Fitting a Minibinder to a Stress-Response A/B Barrel Protein

A surface that mixes nonpolar and polar groups poses a chemical problem. Covering the nonpolar groups releases water and tends to favor association, but covering the polar ones is costly unless they find new partners. The stress-response A/B barrel domain-containing protein from Phycisphaerae presented such a site, spread over a helical stretch and the neighboring strands.

Target sequence: MMNQSRTTWILMSLVATVLAVGCTPSRPARINHIVFFKLKNPEDRAELIADCDRDLAGIPGVTSYFCGIHGDYGRDIVDSNYDVGFYVGFETDEAYENYLTDPRHVAVVQKWKPRWEWIRIADVIDDSP

Starting minibinder, 91 residues: QKLSPIEALGAALKAYNMSEKADNPDEIVNLVYTDADGKTKTARMSEKEAYRAGAFILARNYGVTFDGKLFKDMSDSEAKKTFLDFRDTLI

Here is the predicted structure of the unmutated complex.
């Protein structure tokens, strides 16, 4: 005869295992295009974010996006020498290339190039299956 | 169809990028184009040069500006530097 307490323990163990399987994080994109802006006038941060939200986030081929300001959590090692952090993700090289020459993107660059002090760009390739 | 200046700049940047991807970059081709006066012109150059020339023709003929200055009003060296500097700062 199976003991009822051993049967209950086995079922609770299986339930806990099933719940844990559902927490796998997703990767946002294969090509992760990251831009940091230092603006000539830091008060322009909100306008730049609004322009990026309106004109860049919806460009065909963009599969993930964020745009925001430097976060301050009191950690001196964290780089704070920028005004806006920008991110777009792509699945293909063609999508990335089409984004760069899209008139919506070109117009944002034309407006903002004379207004930034510097930009810093990193492309991070994530070929994980 | 008539391109707006911003559409023409996007097309010019795309054409320039195709010069970097040309399958036969040194092959001599005939570039046939319409100048600003509406006249058909032909020039012989490498395929790579033809894509680059096509890019600058688009930018000249469709009213593209950089910092409010018309591309067609720039000297050849100023035009090239300005176009490439802009291309290098695409975000």
């Amino acid at each position: 005869m199976m003991n009822q307490s051993r049967t209950t323990w086995i079922l609770m163990s299986l339930v806990a295992t099933v719940l844990a399987v559902g927490c796998t994080p997703s990767r946002p994109a294969r090509i992760n295009h990251i831009v940091f802006f230092k603006l000539k006038n830091p008060e322009d941060r909100a306008e730049l974010i609004a322009d990026c939200d309106r004109d860049l986030a919806g460009i065909p081929g963009v599969t993930s996006y964020f745009c925001g300001i430097h976060g301050d959590y009191g950690r001196d090692i964290v780089d704070s020498n920028y005004d806006v952090g920008f991110y777009v993700g792509f699945e293909t090289d063609e999508a990335y290339e089409n984004y760069l020459t899209d008139p919506r993107h070109v117009a944002v660059v034309q407006k903002w190039k004379p207004r930034w002090e510097w930009i810093r760009i990193a492309d991070v390739i994530d070929d994980s299956p | 169809q008539k391109l707006s200046p911003i559409e023409a700049l996007g097309a010019a940047l795309k054409a320039y990028n195709m010069s970097e991807k040309a399958d036969n970059p040194d092959e001599i081709v005939n570039l046939v184009y319409t100048d600003a006066d509406g006249k058909t012109k032909t020039a012989r150059m490498s395929e790579k040069e033809a894509y680059r020339a096509g890019a600058f023709i688009l930018a000249r003929n469709y009213g593209v500006t950089f910092d409010g200055k018309l591309f067609k009003d720039m000297s050849d060296s100023e035009a090239k530097k300005t176009f490439l500097d802009f291309r290098d700062t695409l975000i």

Every judgment of binding here came from a prediction, with structures and outcomes alike computed rather than measured. In each round a script made replacements in the baseline, the best design up to that point, and the variant was compared with it. Replaced residues always belonged to the binder, and the residues they contacted to the target.

Round 1 put glutamate in place of Lys21 and glutamine in place of Ile91. Lys21, in helix 1, had formed a salt bridge with the target's Glu97. Ile91, at the end of the chain, had rested against Val35, Phe37, His105, Val109 and Trp116, with backbone hydrogen bonds to Tyr99 and His105. The pair was predicted to be a large setback. No reliable binding geometry emerged, and the starting design remained the baseline. Repulsion from Glu97 and a polar amide among nonpolar side chains were both plausible causes.

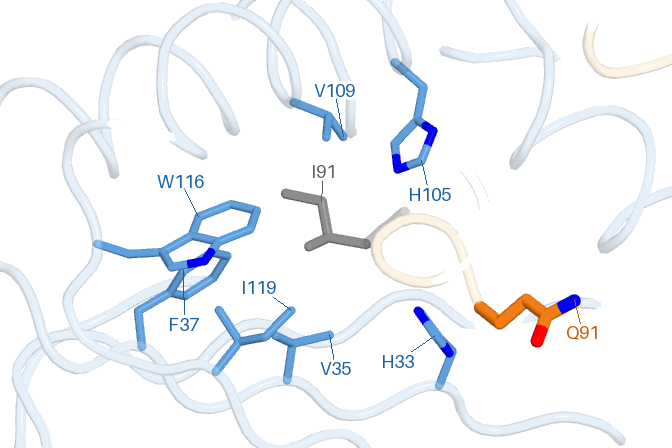
Glutamine in place of Ile91, overlaid on the earlier design's pose, with the old side chain gray, the new one orange, and target residues including Val35, Phe37 and Trp116 blue. Dashes in these pictures mark polar contacts in a single prediction; some don't hold up in repeat predictions, and the text doesn't count them.

Round 2 put phenylalanine in place of both Leu9 and Leu13 in helix 1. Both leucines had touched the target's Val106, with Leu9 also reaching Gln110 and Leu13 reaching Thr101. The expectation from modelling was much weaker binding. The variant could not be placed with confidence, perhaps because two rigid rings needed more room than the leucines had occupied.

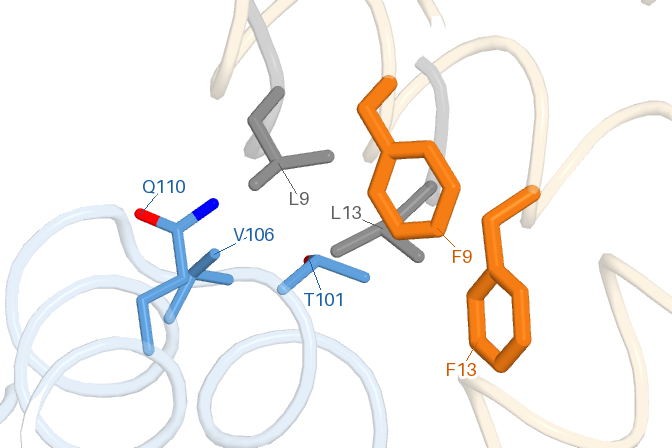
Phenylalanine in place of Leu9 and Leu13, beside target Thr101, Val106 and Gln110.

Round 3 put tryptophan in place of Asp85 and valine in place of Phe86, both in helix 3. Asp85 had only grazed the target's Lys113, whereas Phe86 had covered Val106, Val109 and Gln110. The computed consequence was greatly weakened binding. No dependable arrangement was found. Losing the broad ring probably mattered, although the bulky tryptophan could have contributed.

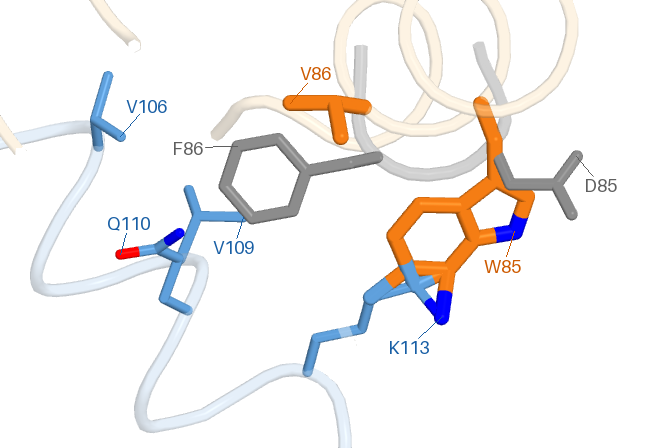
Tryptophan in place of Asp85 and valine in place of Phe86, with target Val106, Val109, Gln110 and Lys113.

Round 4 put valine in place of Ile6, a helix 1 residue that had lain against the target's Val106, Ala107 and Gln110. The predicted effect on binding was favorable, and the variant became the baseline. Val6 kept the first two contacts and exchanged Gln110 for Pro103. One carbon shorter but still branched, it may have fitted this small nonpolar patch more neatly.

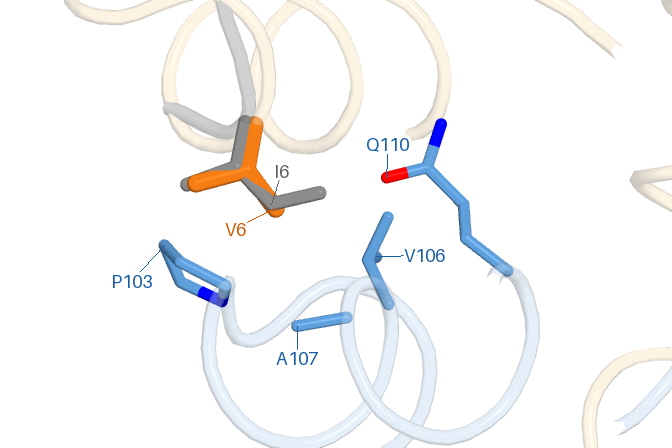
Valine in place of Ile6, among target Pro103, Val106, Ala107 and Gln110.

Round 5 put methionine in place of Val6, which had touched the target's Pro103, Val106 and Ala107, and arginine in place of Lys21, the partner of Glu97. Following these replacements, the modelled complex was less stable. Arginine preserved the salt bridge, while methionine gave up Pro103 for Gln110, restoring the contacts of the original isoleucine. This suggested that a short side chain suited position 6, though a cost from arginine could not be excluded.

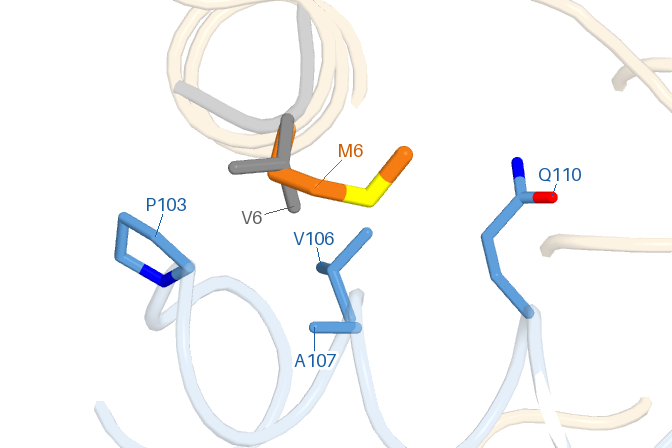
Methionine in place of Val6, near target Pro103, Val106, Ala107 and Gln110.

Round 6 put glutamine in place of Phe86 and phenylalanine in place of Leu90. Phe86 had covered the target's Val106, Val109 and Gln110, and Leu90, in the terminal loop, had met Leu100, His105 and Val109. With this pair, predicted affinity fell sharply. The binder had no well-defined position, suggesting that a ring at position 90 could not make up for a polar residue at 86, or was itself a poor fit.

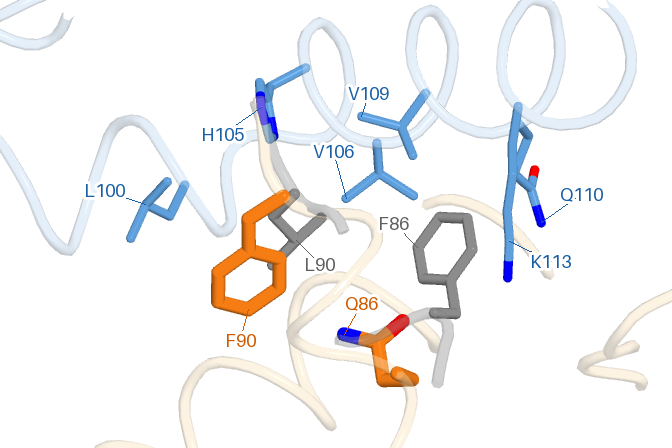
Glutamine in place of Phe86 and phenylalanine in place of Leu90, with target Leu100, His105, Val106 and Val109.

Round 7 put proline in place of Leu9 and tyrosine in place of Phe86. Both old residues had contacted the target's Val106 and Gln110, and Phe86 also Val109. Modelling marked this as a severe setback, leaving no trustworthy complex to inspect. Proline lacks the amide hydrogen that helical bonding requires and may have distorted helix 1, while the tyrosine hydroxyl may have been buried without a partner.

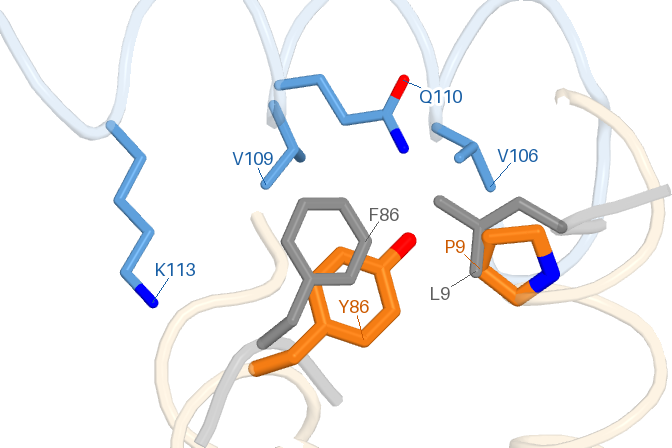
Proline in place of Leu9 and tyrosine in place of Phe86, beside target Val106, Val109 and Gln110.

Round 8 put phenylalanine in place of Asp67, a loop residue that had brushed the target's Pro114, and serine in place of Leu90, which had met Leu100, His105 and Val109. Binding was expected to be far weaker. No convincing placement emerged. Serine was probably too small and polar to cover leucine's patch, but the loop replacement could also have done harm.

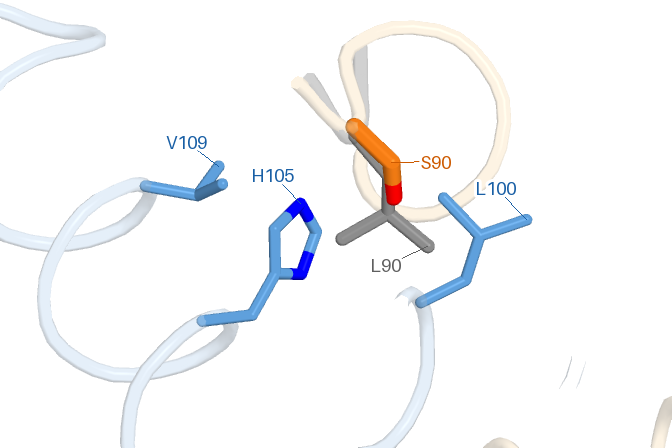
Serine in place of Leu90, facing target Leu100, His105 and Val109.

Round 9 put phenylalanine in place of Thr89 and lysine in place of Leu90. Thr89, at the end of helix 3, had leaned on the target's Lys113 and Trp116, and Leu90 on Leu100, His105 and Val109. The predicted consequence was weakened binding. Phe89 added a contact with Ile119, while Lys90 kept Leu100 and gained a backbone hydrogen bond to His33 but lost His105 and Val109. The lost packing may have outweighed both gains.

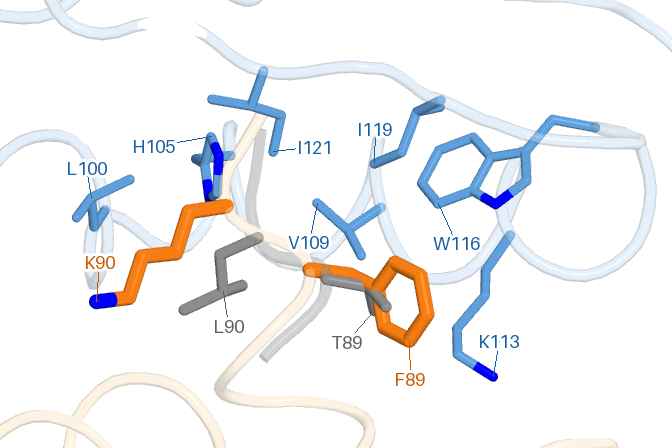
Phenylalanine in place of Thr89 and lysine in place of Leu90, with target Leu100, His105, Val109, Trp116 and Ile119.

Round 10 put serine in place of Ala15, a helix 1 residue without lasting target contact, and methionine in place of Leu90, the neighbor of the target's Leu100, His105 and Val109. The computed effect on binding was favorable, and both replacements joined Val6 in the baseline. Met90 retained leucine's partners and also reached Val106, while Ser15 made no steady contact. Methionine's flexible, nonpolar reach was the likelier explanation, although the two changes were not separated.

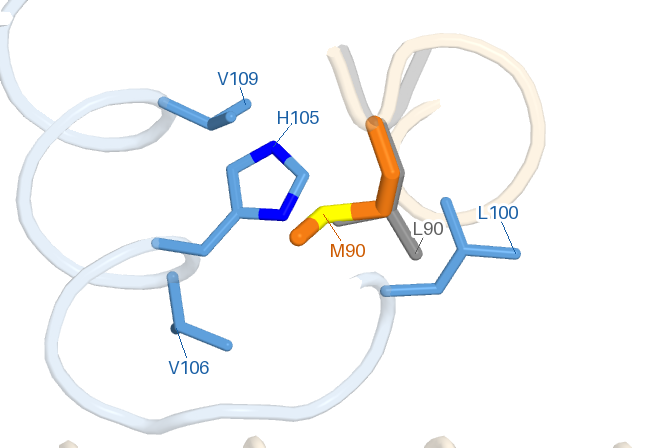
Methionine in place of Leu90, among target Leu100, His105, Val106 and Val109.

Round 11 put glutamate in place of Gly10 and phenylalanine in place of Thr89. Gly10, in helix 1, had lightly touched the target's Thr101 and Val106. Thr89 had rested on Lys113 and Trp116, hydrogen bonding to the lysine. Afterward the complex was predicted to be much less stable, and its geometry was uncertain. Since Phe89 had been accommodated in round 9, suspicion fell on glutamate, which brought bulk and charge where there had been no side chain.

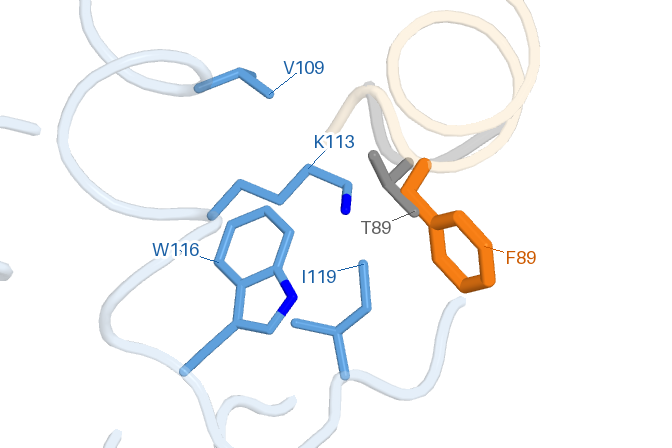
Phenylalanine in place of Thr89, near target Lys113, Trp116 and Ile119.

Round 12 put leucine in place of Thr65, a loop residue with a backbone hydrogen bond to the target's Gln110, and valine in place of Met90, which had spanned Leu100, His105, Val106 and Val109. Computed affinity dropped steeply. Leu65 kept the backbone bond, but Val90 reached only Leu100 and His105. The shorter side chain probably left the two target valines less well covered, though leucine may have carried its own cost.

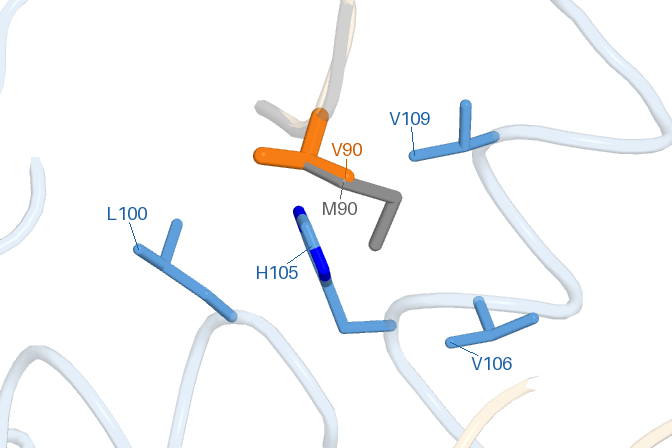
Valine in place of Met90, with target Leu100, His105, Val106 and Val109.

Round 13 put valine in place of Leu9, which had touched the target's Val106 and Gln110. This was predicted to be a setback. Val9 retained only Val106. Valine is shorter than leucine and branches next to the backbone, which makes it less comfortable in a helix, so either reach or helix stability could have been responsible.

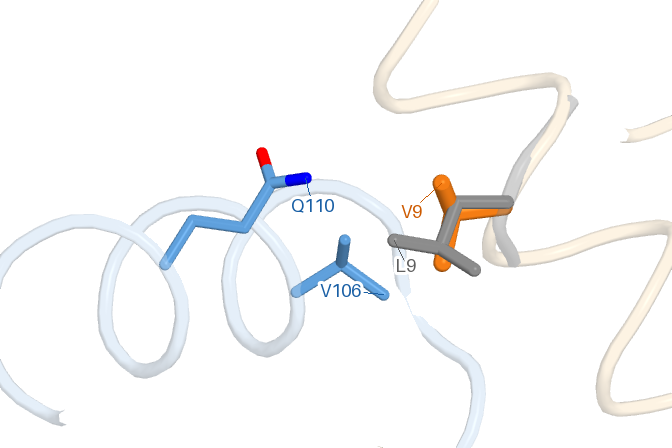
Valine in place of Leu9, beside target Val106 and Gln110.

Round 14 put glutamine in place of Ile91, this time alone. Isoleucine had nestled among the target's Val35, Phe37, His105, Val109 and Trp116, with backbone hydrogen bonds to His33, Tyr99 and His105. The modelled expectation was weaker binding. Gln91 still touched Val35, Phe37 and Trp116 and kept the bond to His105, but lost the other interactions. A polar amide apparently suited this largely nonpolar pocket less well. The larger loss in round 1 hinted that reversing the charge at position 21 had added harm, although the baselines differed.

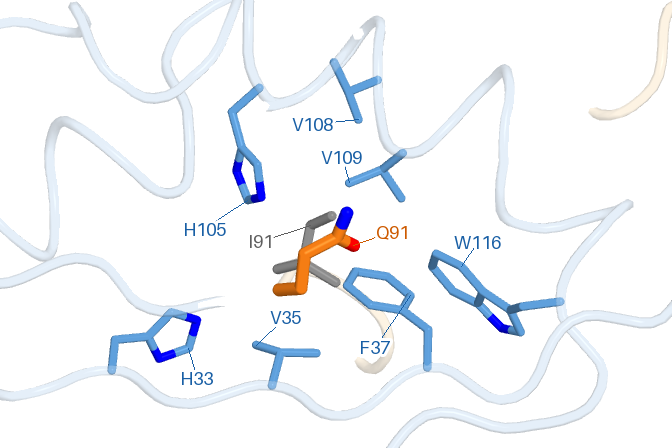
Glutamine in place of Ile91, among target His33, Val35, Phe37, His105, Val109 and Trp116.

Round 15 put methionine in place of Lys14, which had contacted the target's Thr101 from helix 1, and asparagine in place of Asp67, which had skimmed Pro114. The predicted consequence was greatly weakened binding. Both new residues kept those contacts, although the binder's Leu13 lost touch with Thr101. So small a change in contacts did not explain the size of the loss.

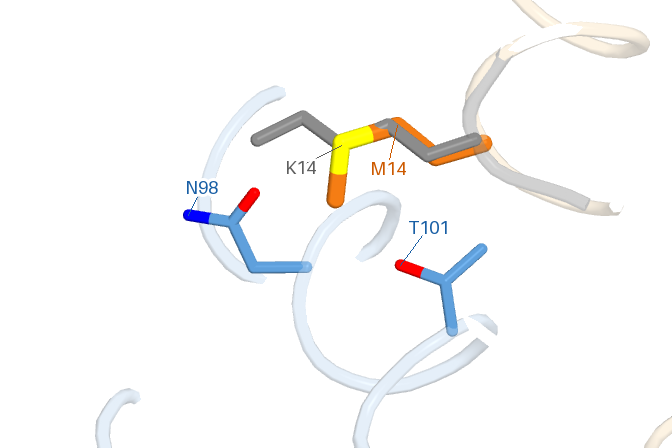
Methionine in place of Lys14, near target Asn98 and Thr101.

Round 16 put alanine in place of Phe86, whose ring had lain across the target's Val106, Val109 and Gln110. The computed effect on binding was strongly unfavorable, and the binder could no longer be positioned reliably. This single replacement isolated the importance of the ring, which presumably buried nonpolar surface that a methyl group could not reach.

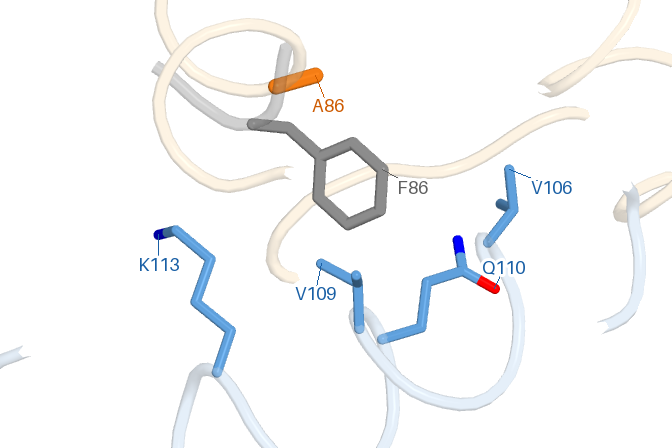
Alanine in place of Phe86, facing target Val106, Val109 and Gln110.

Round 17 put glutamate in place of Lys81 and serine in place of Thr89, both in helix 3. Lys81 had made no persistent target contact, while Thr89 had touched Lys113 and Trp116 and hydrogen bonded to the former. Following these replacements, the modelled complex was more stable, and both entered the baseline. Ser89 preserved threonine's interactions and Glu81 found no steady partner, so these contacts did not explain the gain. A more negative helix may have suited the target's positive Lys113.

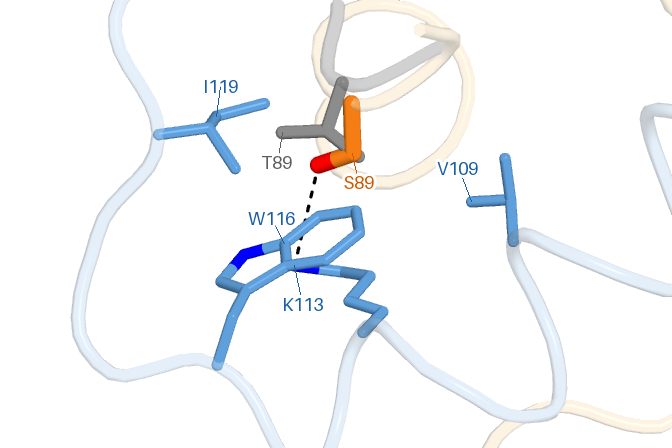
Serine in place of Thr89, beside target Lys113 and Trp116.

Round 18 put isoleucine in place of Leu13, which had rested on the target's Thr101, and tryptophan in place of Asp85, which in this baseline formed a salt bridge with Lys113. Predicted affinity fell a long way. Ile13 still touched Thr101, and Trp85 lay against Lys113 with no charge to offer it. The missing salt bridge was a plausible cause, though isoleucine's branching might also have strained helix 1.

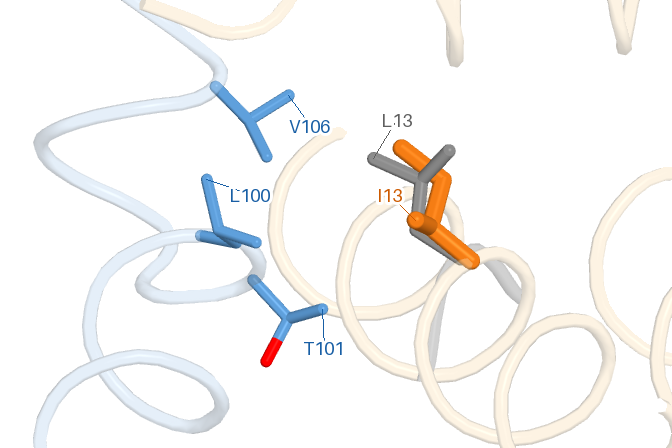
Isoleucine in place of Leu13, with target Leu100, Thr101 and Val106.

Round 19 put tyrosine in place of Gly10, which had grazed the target's Thr101 and Val106, and isoleucine in place of Asp67, which had just reached Pro114. The pair was predicted to be a major setback, and no credible docked arrangement remained. As in round 11, a large side chain at position 10 may have held helix 1 away from the target, but losing Asp67 could also have mattered.

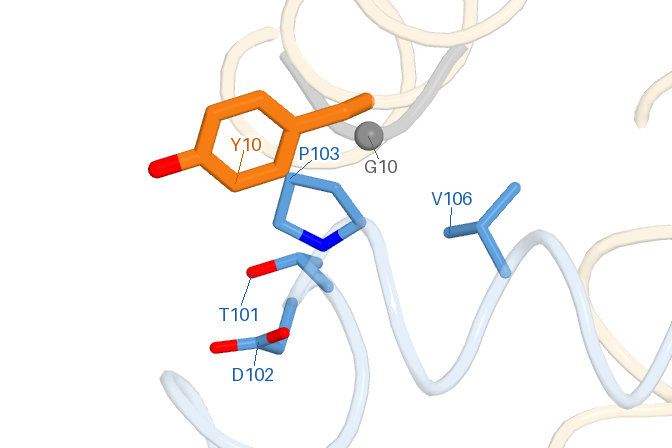
Tyrosine in place of Gly10, near target Thr101, Asp102, Pro103 and Val106.

The best design overall was the baseline from round 17, carrying Val6, Ser15, Glu81, Ser89 and Met90. It was predicted to bind far better than the starting design, and its interface was modelled with confidence.

Final sequence: QKLSPVEALGAALKSYNMSEKADNPDEIVNLVYTDADGKTKTARMSEKEAYRAGAFILARNYGVTFDGKLFKDMSDSEAKETFLDFRDSMI

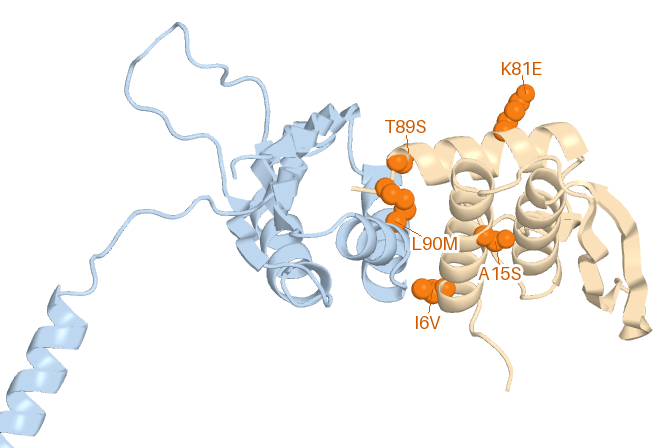
The whole final complex, with the target pale blue, the binder pale orange, and side chains that differ from the start as orange spheres.

The predictions favored a binder that covered the target's Val106 and Val109 and the adjoining pocket with well-fitted nonpolar side chains. Single replacements gave the clearest evidence, supporting phenylalanine at binder position 86, isoleucine at 91 against the target's Val35, Phe37 and Trp116, leucine at 9, and a compact valine at 6. Paired replacements pointed to a long, flexible, nonpolar residue such as methionine at 90.

Around this core, the favored design placed Lys21 opposite the target's Glu97, offered Asp85 and Ser89 to the target's Lys113, and made backbone hydrogen bonds from positions 65 and 91. The predictions argued against removing the ring at 86, shortening the side chain at 9, or making 91 polar. Less certainly, because the changes came in pairs, they also argued against short or polar residues at 90, bulk in place of Gly10, aromatic rings at 9 and 13, and loss of the original charges at 14, 21, 67 and 85.